The target was D-aminoacyl-tRNA deacylase from Yarrowia lipolytica.

Target sequence: MRAVIQRAKSGSVTVDSKIVSQISHGLVVLIGVGHEDTAEDVEKVANKIIKTKLWPSVDGAQQWKQSVLDVGGEVLCVSQFTLFAKVKKGQKPDFHNAAKGPQAKELYDQVLAKIQAALPEGRTVKDGVFGAMMDVALVNDGPVTIQYDTKNDK

Starting nanobody, numbered sequentially along its chain: EVQLVESGGGLVQPGGSLTLSCAASGFSISSYIMAWYRQAPGKKRELVAFIMPSGSTLYMDSVKGRFTISRDNAKNSVYLQMNSLRAEDTAVYYCAALQIYSPGRSWGQGTLVTVSS

The predicted pose of the binder on its target:
Amino acid sequence: MRAVIQRAKSGSVTVDSKIVSQISHGLVVLIGVGHEDTAEDVEKVANKIIKTKLWPSVDGAQQWKQSVLDVGGEVLCVSQFTLFAKVKKGQKPDFHNAAKGPQAKELYDQVLAKIQAALPEGRTVKDGVFGAMMDVALVNDGPVTIQYDTKNDK
Amino acid sequence: EVQLVESGGGLVQPGGSLTLSCAASGFSISSYIMAWYRQAPGKKRELVAFIMPSGSTLYMDSVKGRFTISRDNAKNSVYLQMNSLRAEDTAVYYCAALQIYSPGRSWGQGTLVTVSS
């Protein structure tokens, strides 16, 4: 399972010229589900999103001291199968390692469920529309962008 | 009215076992994520395990292989089988019902588990 974790000052998803989801500050996370992924990969990705320290200390003196939960940030997830793109031949990308729609939806929802269960009560994980054409807007804060692949995690 | 009622807590020796039960009323659990949380004295409430409507489960690392969450939609109930209990498992255990896209959670009152010699 692959994730692109982006520290954000703001984020939103627009479908058919209407905002369907938005956050203030926190994380905008692109999630790609591979055809070999399992519940173990779900847990690894969800934990990386929740626990990775991407904000400075409370006094601002030290980098990488606070998680999204520590800063009271929000989490916007977007399903992104194109994280499995291979562009080794021609101009057309190949996505054969990405999971099929129903399998990808099941595991993607498990990532969201894990994040939702970890959030304080009264907050929700935010999402786009699975499988839809979406405009994803963000203001990257830093910038800070982390690539994570559960199959290359030691 | 929506209710979750936990039972089965008690005093148990290290290495012992308990089964927690959570009976739901006022709604059907069949479409909900059902979860167990725990809160030790002076600590924040933490997720222990959850079970999806599909039956898929997730566990916190410290309880993997020792705890098993299950659901019985016909009885509108959720269970936590706890084996190989340790002193660090001492906490109040809470049943919860949640959905991915809803900010609210339904909570039970909690049941105390004490693991002590």

All structures, and all judgments of whether a mutation strengthened, weakened or maintained binding, were computed rather than measured.

The first mutant, Y101K/R105Q in CDR3, was predicted to bind about as tightly as the starting design, which remained the incumbent. Lys101 replaced the tyrosine's hydrogen bond to target Asp127 with a salt bridge, while Gln105 gave up the arginine's hydrogen bonds to target Gln116, Leu119 and Glu121. A gain and a loss may have cancelled, or neither mattered much.

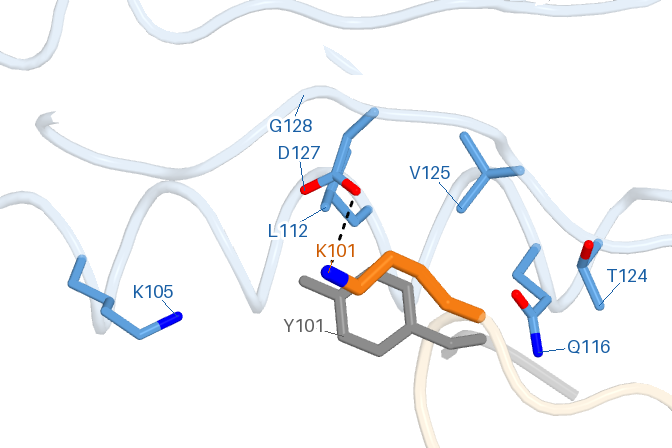
Y101K is shown near target Gln116 and Asp127, with the old side chain gray, the new one orange and target residues blue. The close-ups each come from a single predicted structure, whose polar contacts are dashed; the discussion ignores those that don't recur across predictions.

S102V/R105K also left predicted binding essentially unchanged. Valine, like serine, only grazed target Gln116 and Thr124. Lys105 kept the hydrogen bonds to target Leu119 and Glu121, suggesting that one long, basic side chain could stand in for another.

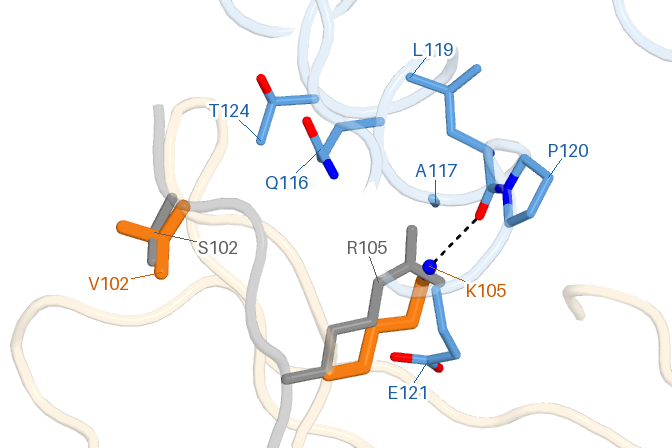
S102V/R105K is shown with target Gln116, Leu119, Glu121 and Thr124.

M52N/Y59D, in CDR2, was predicted to bind far more weakly. Met52 had rested on Asp109, Gln110 and Ala113 of a target helix, whereas Tyr59 had little contact. The mutant could not be placed reliably on the target. Losing methionine's nonpolar packing was a plausible cause, but the new charge at position 59 could also have contributed.

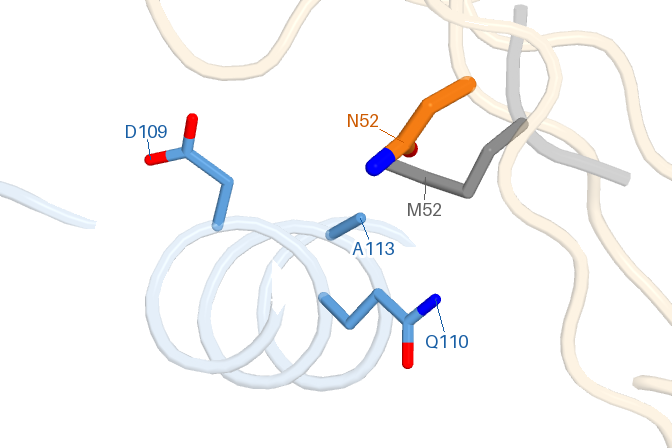
M52N is shown beside target Asp109, Gln110 and Ala113.

With I33V in CDR1, predicted binding stayed about the same. Isoleucine had packed against target Ala113, which the shorter valine scarcely reached, so that contact seemed dispensable in this background.

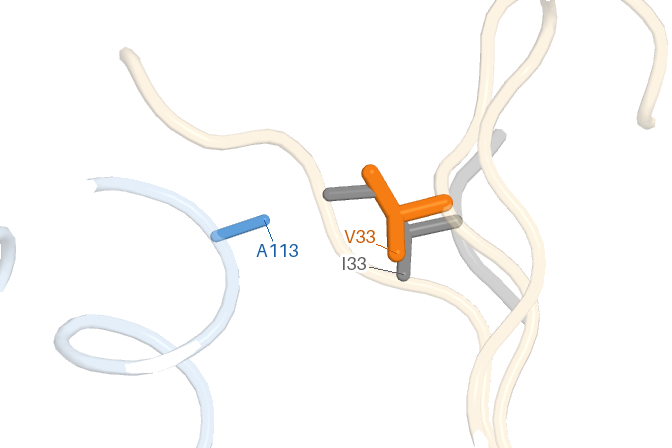
I33V is shown opposite target Ala113.

P103S made no appreciable difference to predicted binding. Serine lost proline's packing against target Thr124 but preserved the main-chain hydrogen bond to Gly122 in the same target loop, an interaction that did not need the ring.

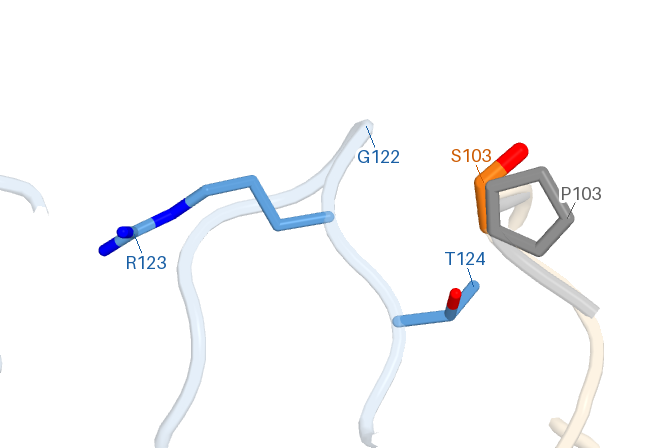
P103S is shown with target Gly122, Arg123 and Thr124.

The Q99R/Y101H mutant was predicted to bind more tightly and became the incumbent. Arg99, like the glutamine before it, only brushed target Gln116. His101 kept a hydrogen bond to target Asp127 and added one to the backbone of target Val125. Its compact ring, with two nitrogens, may have suited this loop, although this mutant alone could not separate the two mutations.

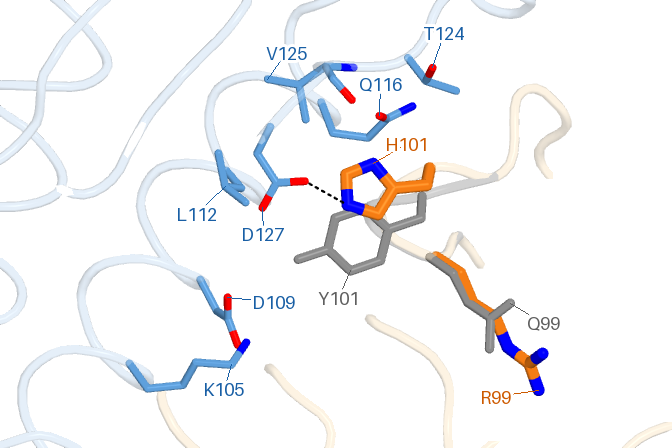
Q99R/Y101H is shown with target Gln116, Val125 and Asp127.

Adding S102Q to the new incumbent left predicted binding about level. Where serine had made only glancing contact, Gln102 hydrogen-bonded to target Gln116 through its backbone. The binder's His101, however, lost its bond to target Val125, possibly offsetting the gain.

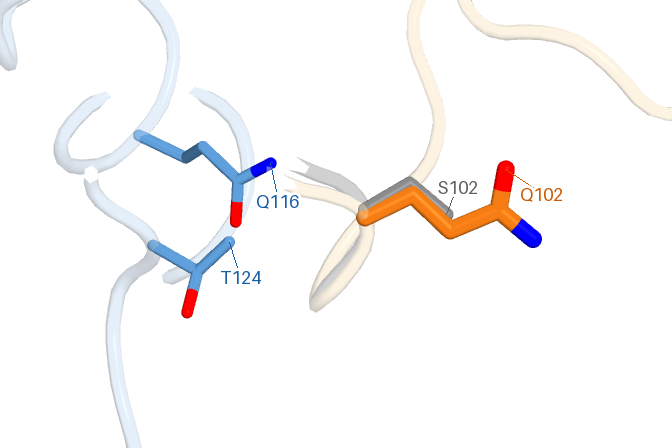
S102Q is shown near target Gln116 and Thr124.

F50W/H101K was predicted to bind much more weakly. Phe50 in CDR2 had lain against target Ala113 and Lys114, and His101 had bonded to target Val125 and Asp127, but the mutant yielded no dependable structure for comparison. Since lysine at 101 had been tolerated earlier, suspicion fell on tryptophan's bulk against the helix, though it was not tested alone.

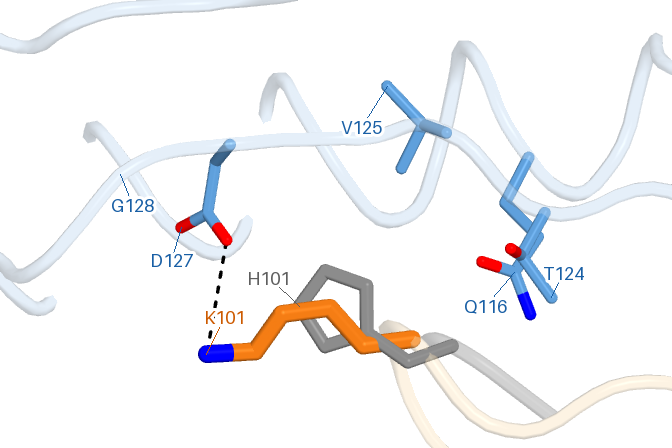
H101K is shown with target Gln116, Val125 and Asp127.

I100T/R105P was predicted to bind slightly more weakly. The binder shifted, and position 100 left target Asp109, Leu112 and Ala113 for the loop at Val125 to Asp127, where threonine made a hydrogen bond. Pro105 lacked the arginine's hydrogen bonds and lay against target Gly122 to Thr124. These new loop contacts may have partly repaid the losses on the helix.

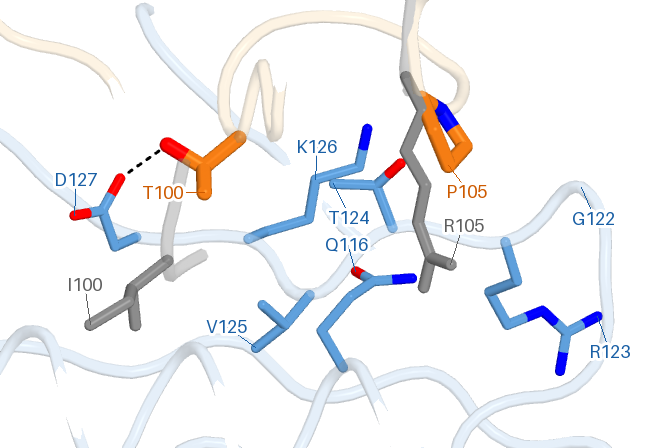
I100T/R105P is shown near target Gly122 to Asp127, with the old binder laid onto the new pose.

The CDR1 mutation S28T was neutral for predicted binding. Neither serine nor threonine made lasting contact with the target, so the added methyl group had no obvious partner.

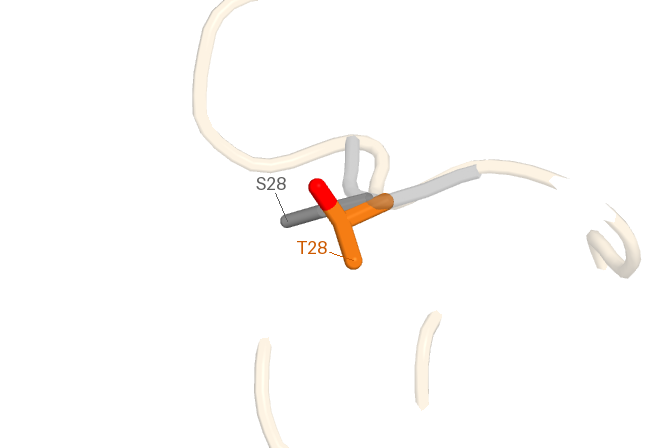
S28T is shown with no target residue near enough to be drawn.

For I33F, the prediction was much weaker binding. Phenylalanine still touched target Ala113, but the binder's Phe50 lost its packing on that alanine, and its Leu47 and Met52 also lost helix contacts. The large ring may have crowded its neighbours.

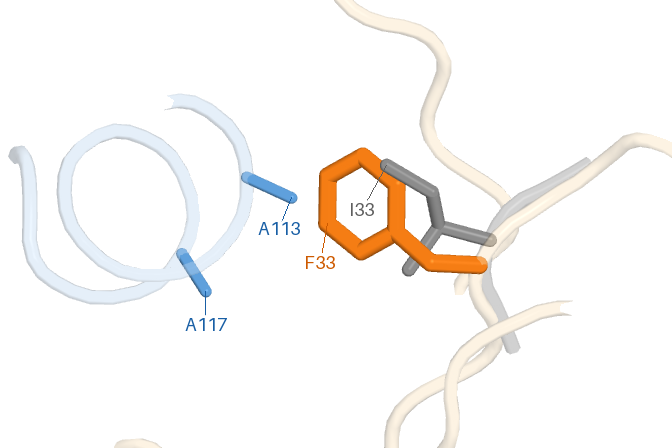
I33F is shown beside target Ala113 and Ala117.

I100Y/R105P was predicted to bind far more weakly. No trustworthy arrangement emerged to replace the helix packing of Ile100 and the hydrogen bonds of Arg105. The same proline had cost little when paired with Thr100, which suggested that tyrosine was too large for the site on target Leu112 and Ala113.

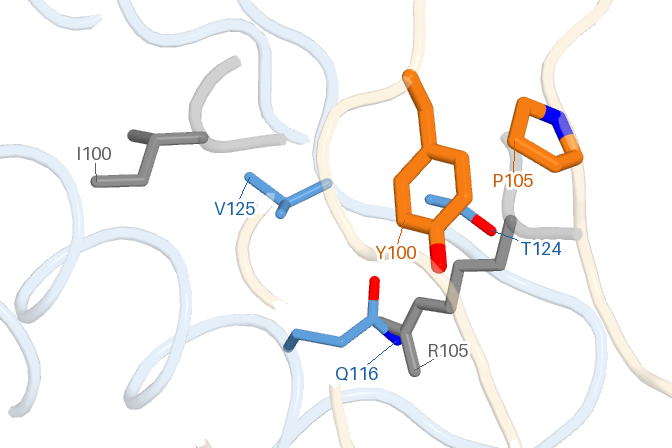
I100Y/R105P is shown near target Gln116, Thr124 and Val125, with the old binder superimposed on the new pose.

I33V, now made on the Q99R/Y101H incumbent, was predicted to bind more weakly. Valine retained contact with target Ala113, but the binder's Lys64 lost its salt bridge to target Glu43, and Pro103 its main-chain bond to target Gly122. The local contacts did not explain why a previously neutral mutation now hurt.

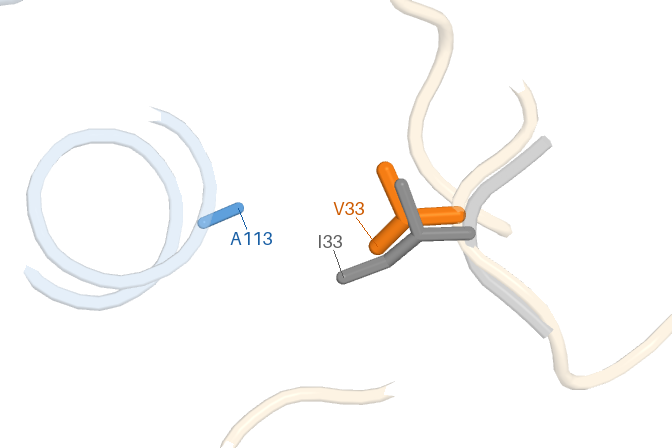
I33V is shown next to target Ala113.

The combination I33V/S102V was predicted to bind more tightly, and both mutations were carried forward. Val33 hardly reached target Ala113, but the backbones of the binder's Arg99, His101 and Val102 gained hydrogen bonds to target Gln116. Its Gly104 bonded to target Glu121 as Pro103 lost its bond to target Gly122. Because I33V alone had been unfavourable, S102V appeared responsible, perhaps because a branched side chain steadied CDR3. That benefit seemed to depend on context, as S102V/R105K had shown none.

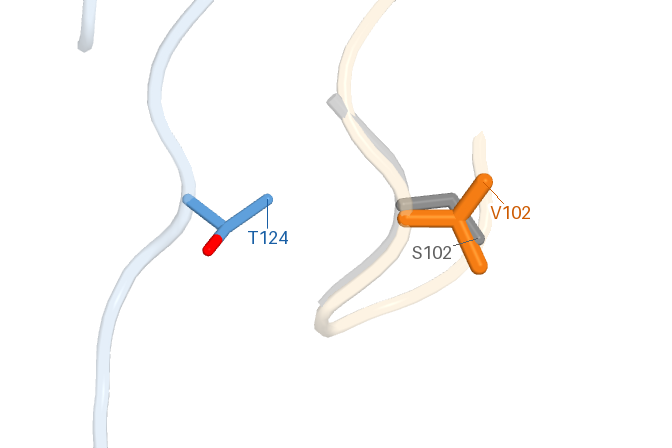
S102V is shown beside target Thr124.

P103S/R105P was predicted to bind far more weakly than this incumbent. Pro103 had rested on target Thr124, and Arg105 had hydrogen-bonded to target Ala117, Leu119 and Glu121. The mutant's position on the target was too uncertain for its contacts to be read. Neither mutation had cost much in at least one earlier mutant, so moving the proline along CDR3 may have distorted the loop.

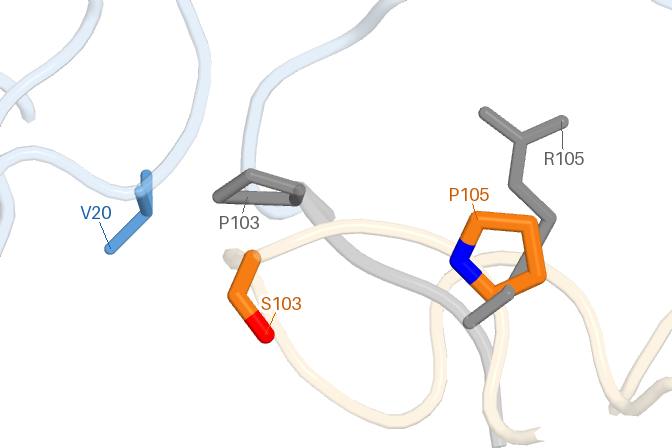
P103S/R105P is shown near target Val20, with the old binder overlaid on the new pose.

With the reversion H101Y, the binder was predicted to bind more weakly. Tyrosine still hydrogen-bonded to target Asp127 and added packing on target Leu112, a contact the binder's Ile100 lost, but it lacked histidine's bond to the backbone of target Val125. This isolated histidine's advantage and suggested that polar fit mattered more here than a larger ring.

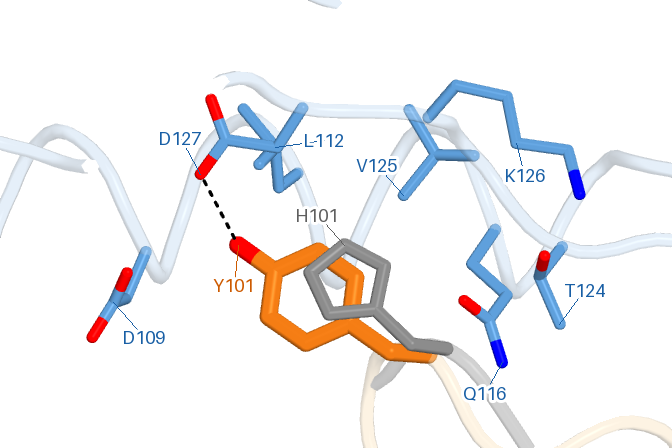
H101Y is shown with target Leu112, Val125 and Asp127.

L98F, at the base of CDR3, was predicted to bind more tightly and became the incumbent. Leucine had packed only against target Ala117, whereas phenylalanine covered Ala113, Gln116 and Ala117. The two small alanines probably left a shallow nonpolar patch on the helix, which a flat ring could cover well from this position.

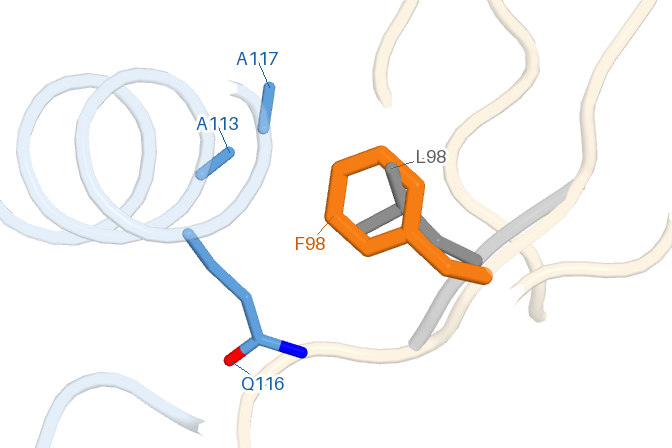
L98F is shown against target Ala113, Gln116 and Ala117.

F98I/R105P was predicted to bind much more weakly. Ile98 kept only target Ala117 among the ring's partners, and Pro105 gave up the arginine's hydrogen bonds, just grazing target Glu121. The binder's Leu47, Phe50 and Leu58 also lost contacts. Uncovering the helix was a likely cause, though this mutant alone could not rule out the proline.

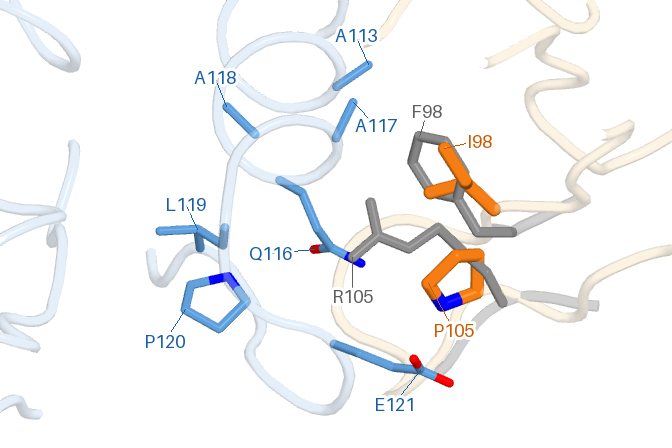
F98I/R105P is shown with target Ala113, Gln116, Ala117, Leu119 and Glu121.

R105P on its own left predicted binding about the same, and the incumbent stayed. Proline lost the hydrogen bonds to target Ala117, Leu119 and Glu121. Perhaps in compensation, the binder's Gly104 gained a main-chain bond to target Gly122, and its Lys64 a salt bridge to target Glu43. This pointed to F98I, alone or together with the proline, as the source of the preceding loss.

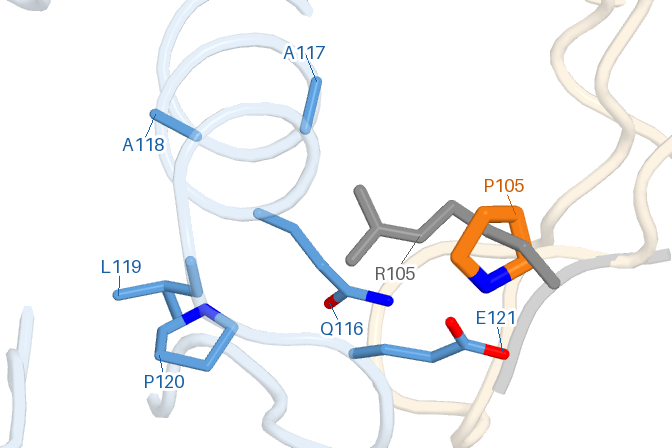
R105P is shown beside target Ala117, Leu119 and Glu121.

The best design overall was I33V/L98F/Q99R/Y101H/S102V. It was predicted to bind far more tightly than the starting nanobody, and its interface was modelled with confidence.

Final sequence: EVQLVESGGGLVQPGGSLTLSCAASGFSISSYVMAWYRQAPGKKRELVAFIMPSGSTLYMDSVKGRFTISRDNAKNSVYLQMNSLRAEDTAVYYCAAFRIHVPGRSWGQGTLVTVSS

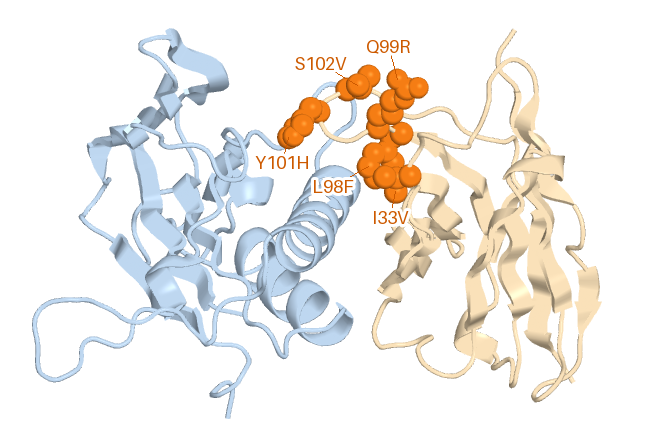
The whole final complex is shown with the target pale blue, the binder pale orange and the side chains that differ from the start as orange spheres.

The predictions favoured a binder that covered the target helix from Asp109 to Ala117 with nonpolar side chains of well-matched size. Phenylalanine outperformed leucine at binder position 98, while Phe50, Met52 and Ile100 supplied much of the remaining packing. On the adjoining target loop, they favoured histidine over tyrosine at binder position 101, where it bonded to both target Val125 and Asp127. Valine at 102, paired with Val33, accompanied hydrogen bonds from the CDR3 backbone to target Gln116. The binder's Arg105, despite its hydrogen bonds, was replaceable.

The predictions argued against extra bulk facing the helix at binder position 33, and probably at 50 and 100, where larger rings were tried only in double mutants. They also disfavoured the pairs M52N/Y59D and F98I/R105P, and moving the CDR3 proline from position 103 to 105.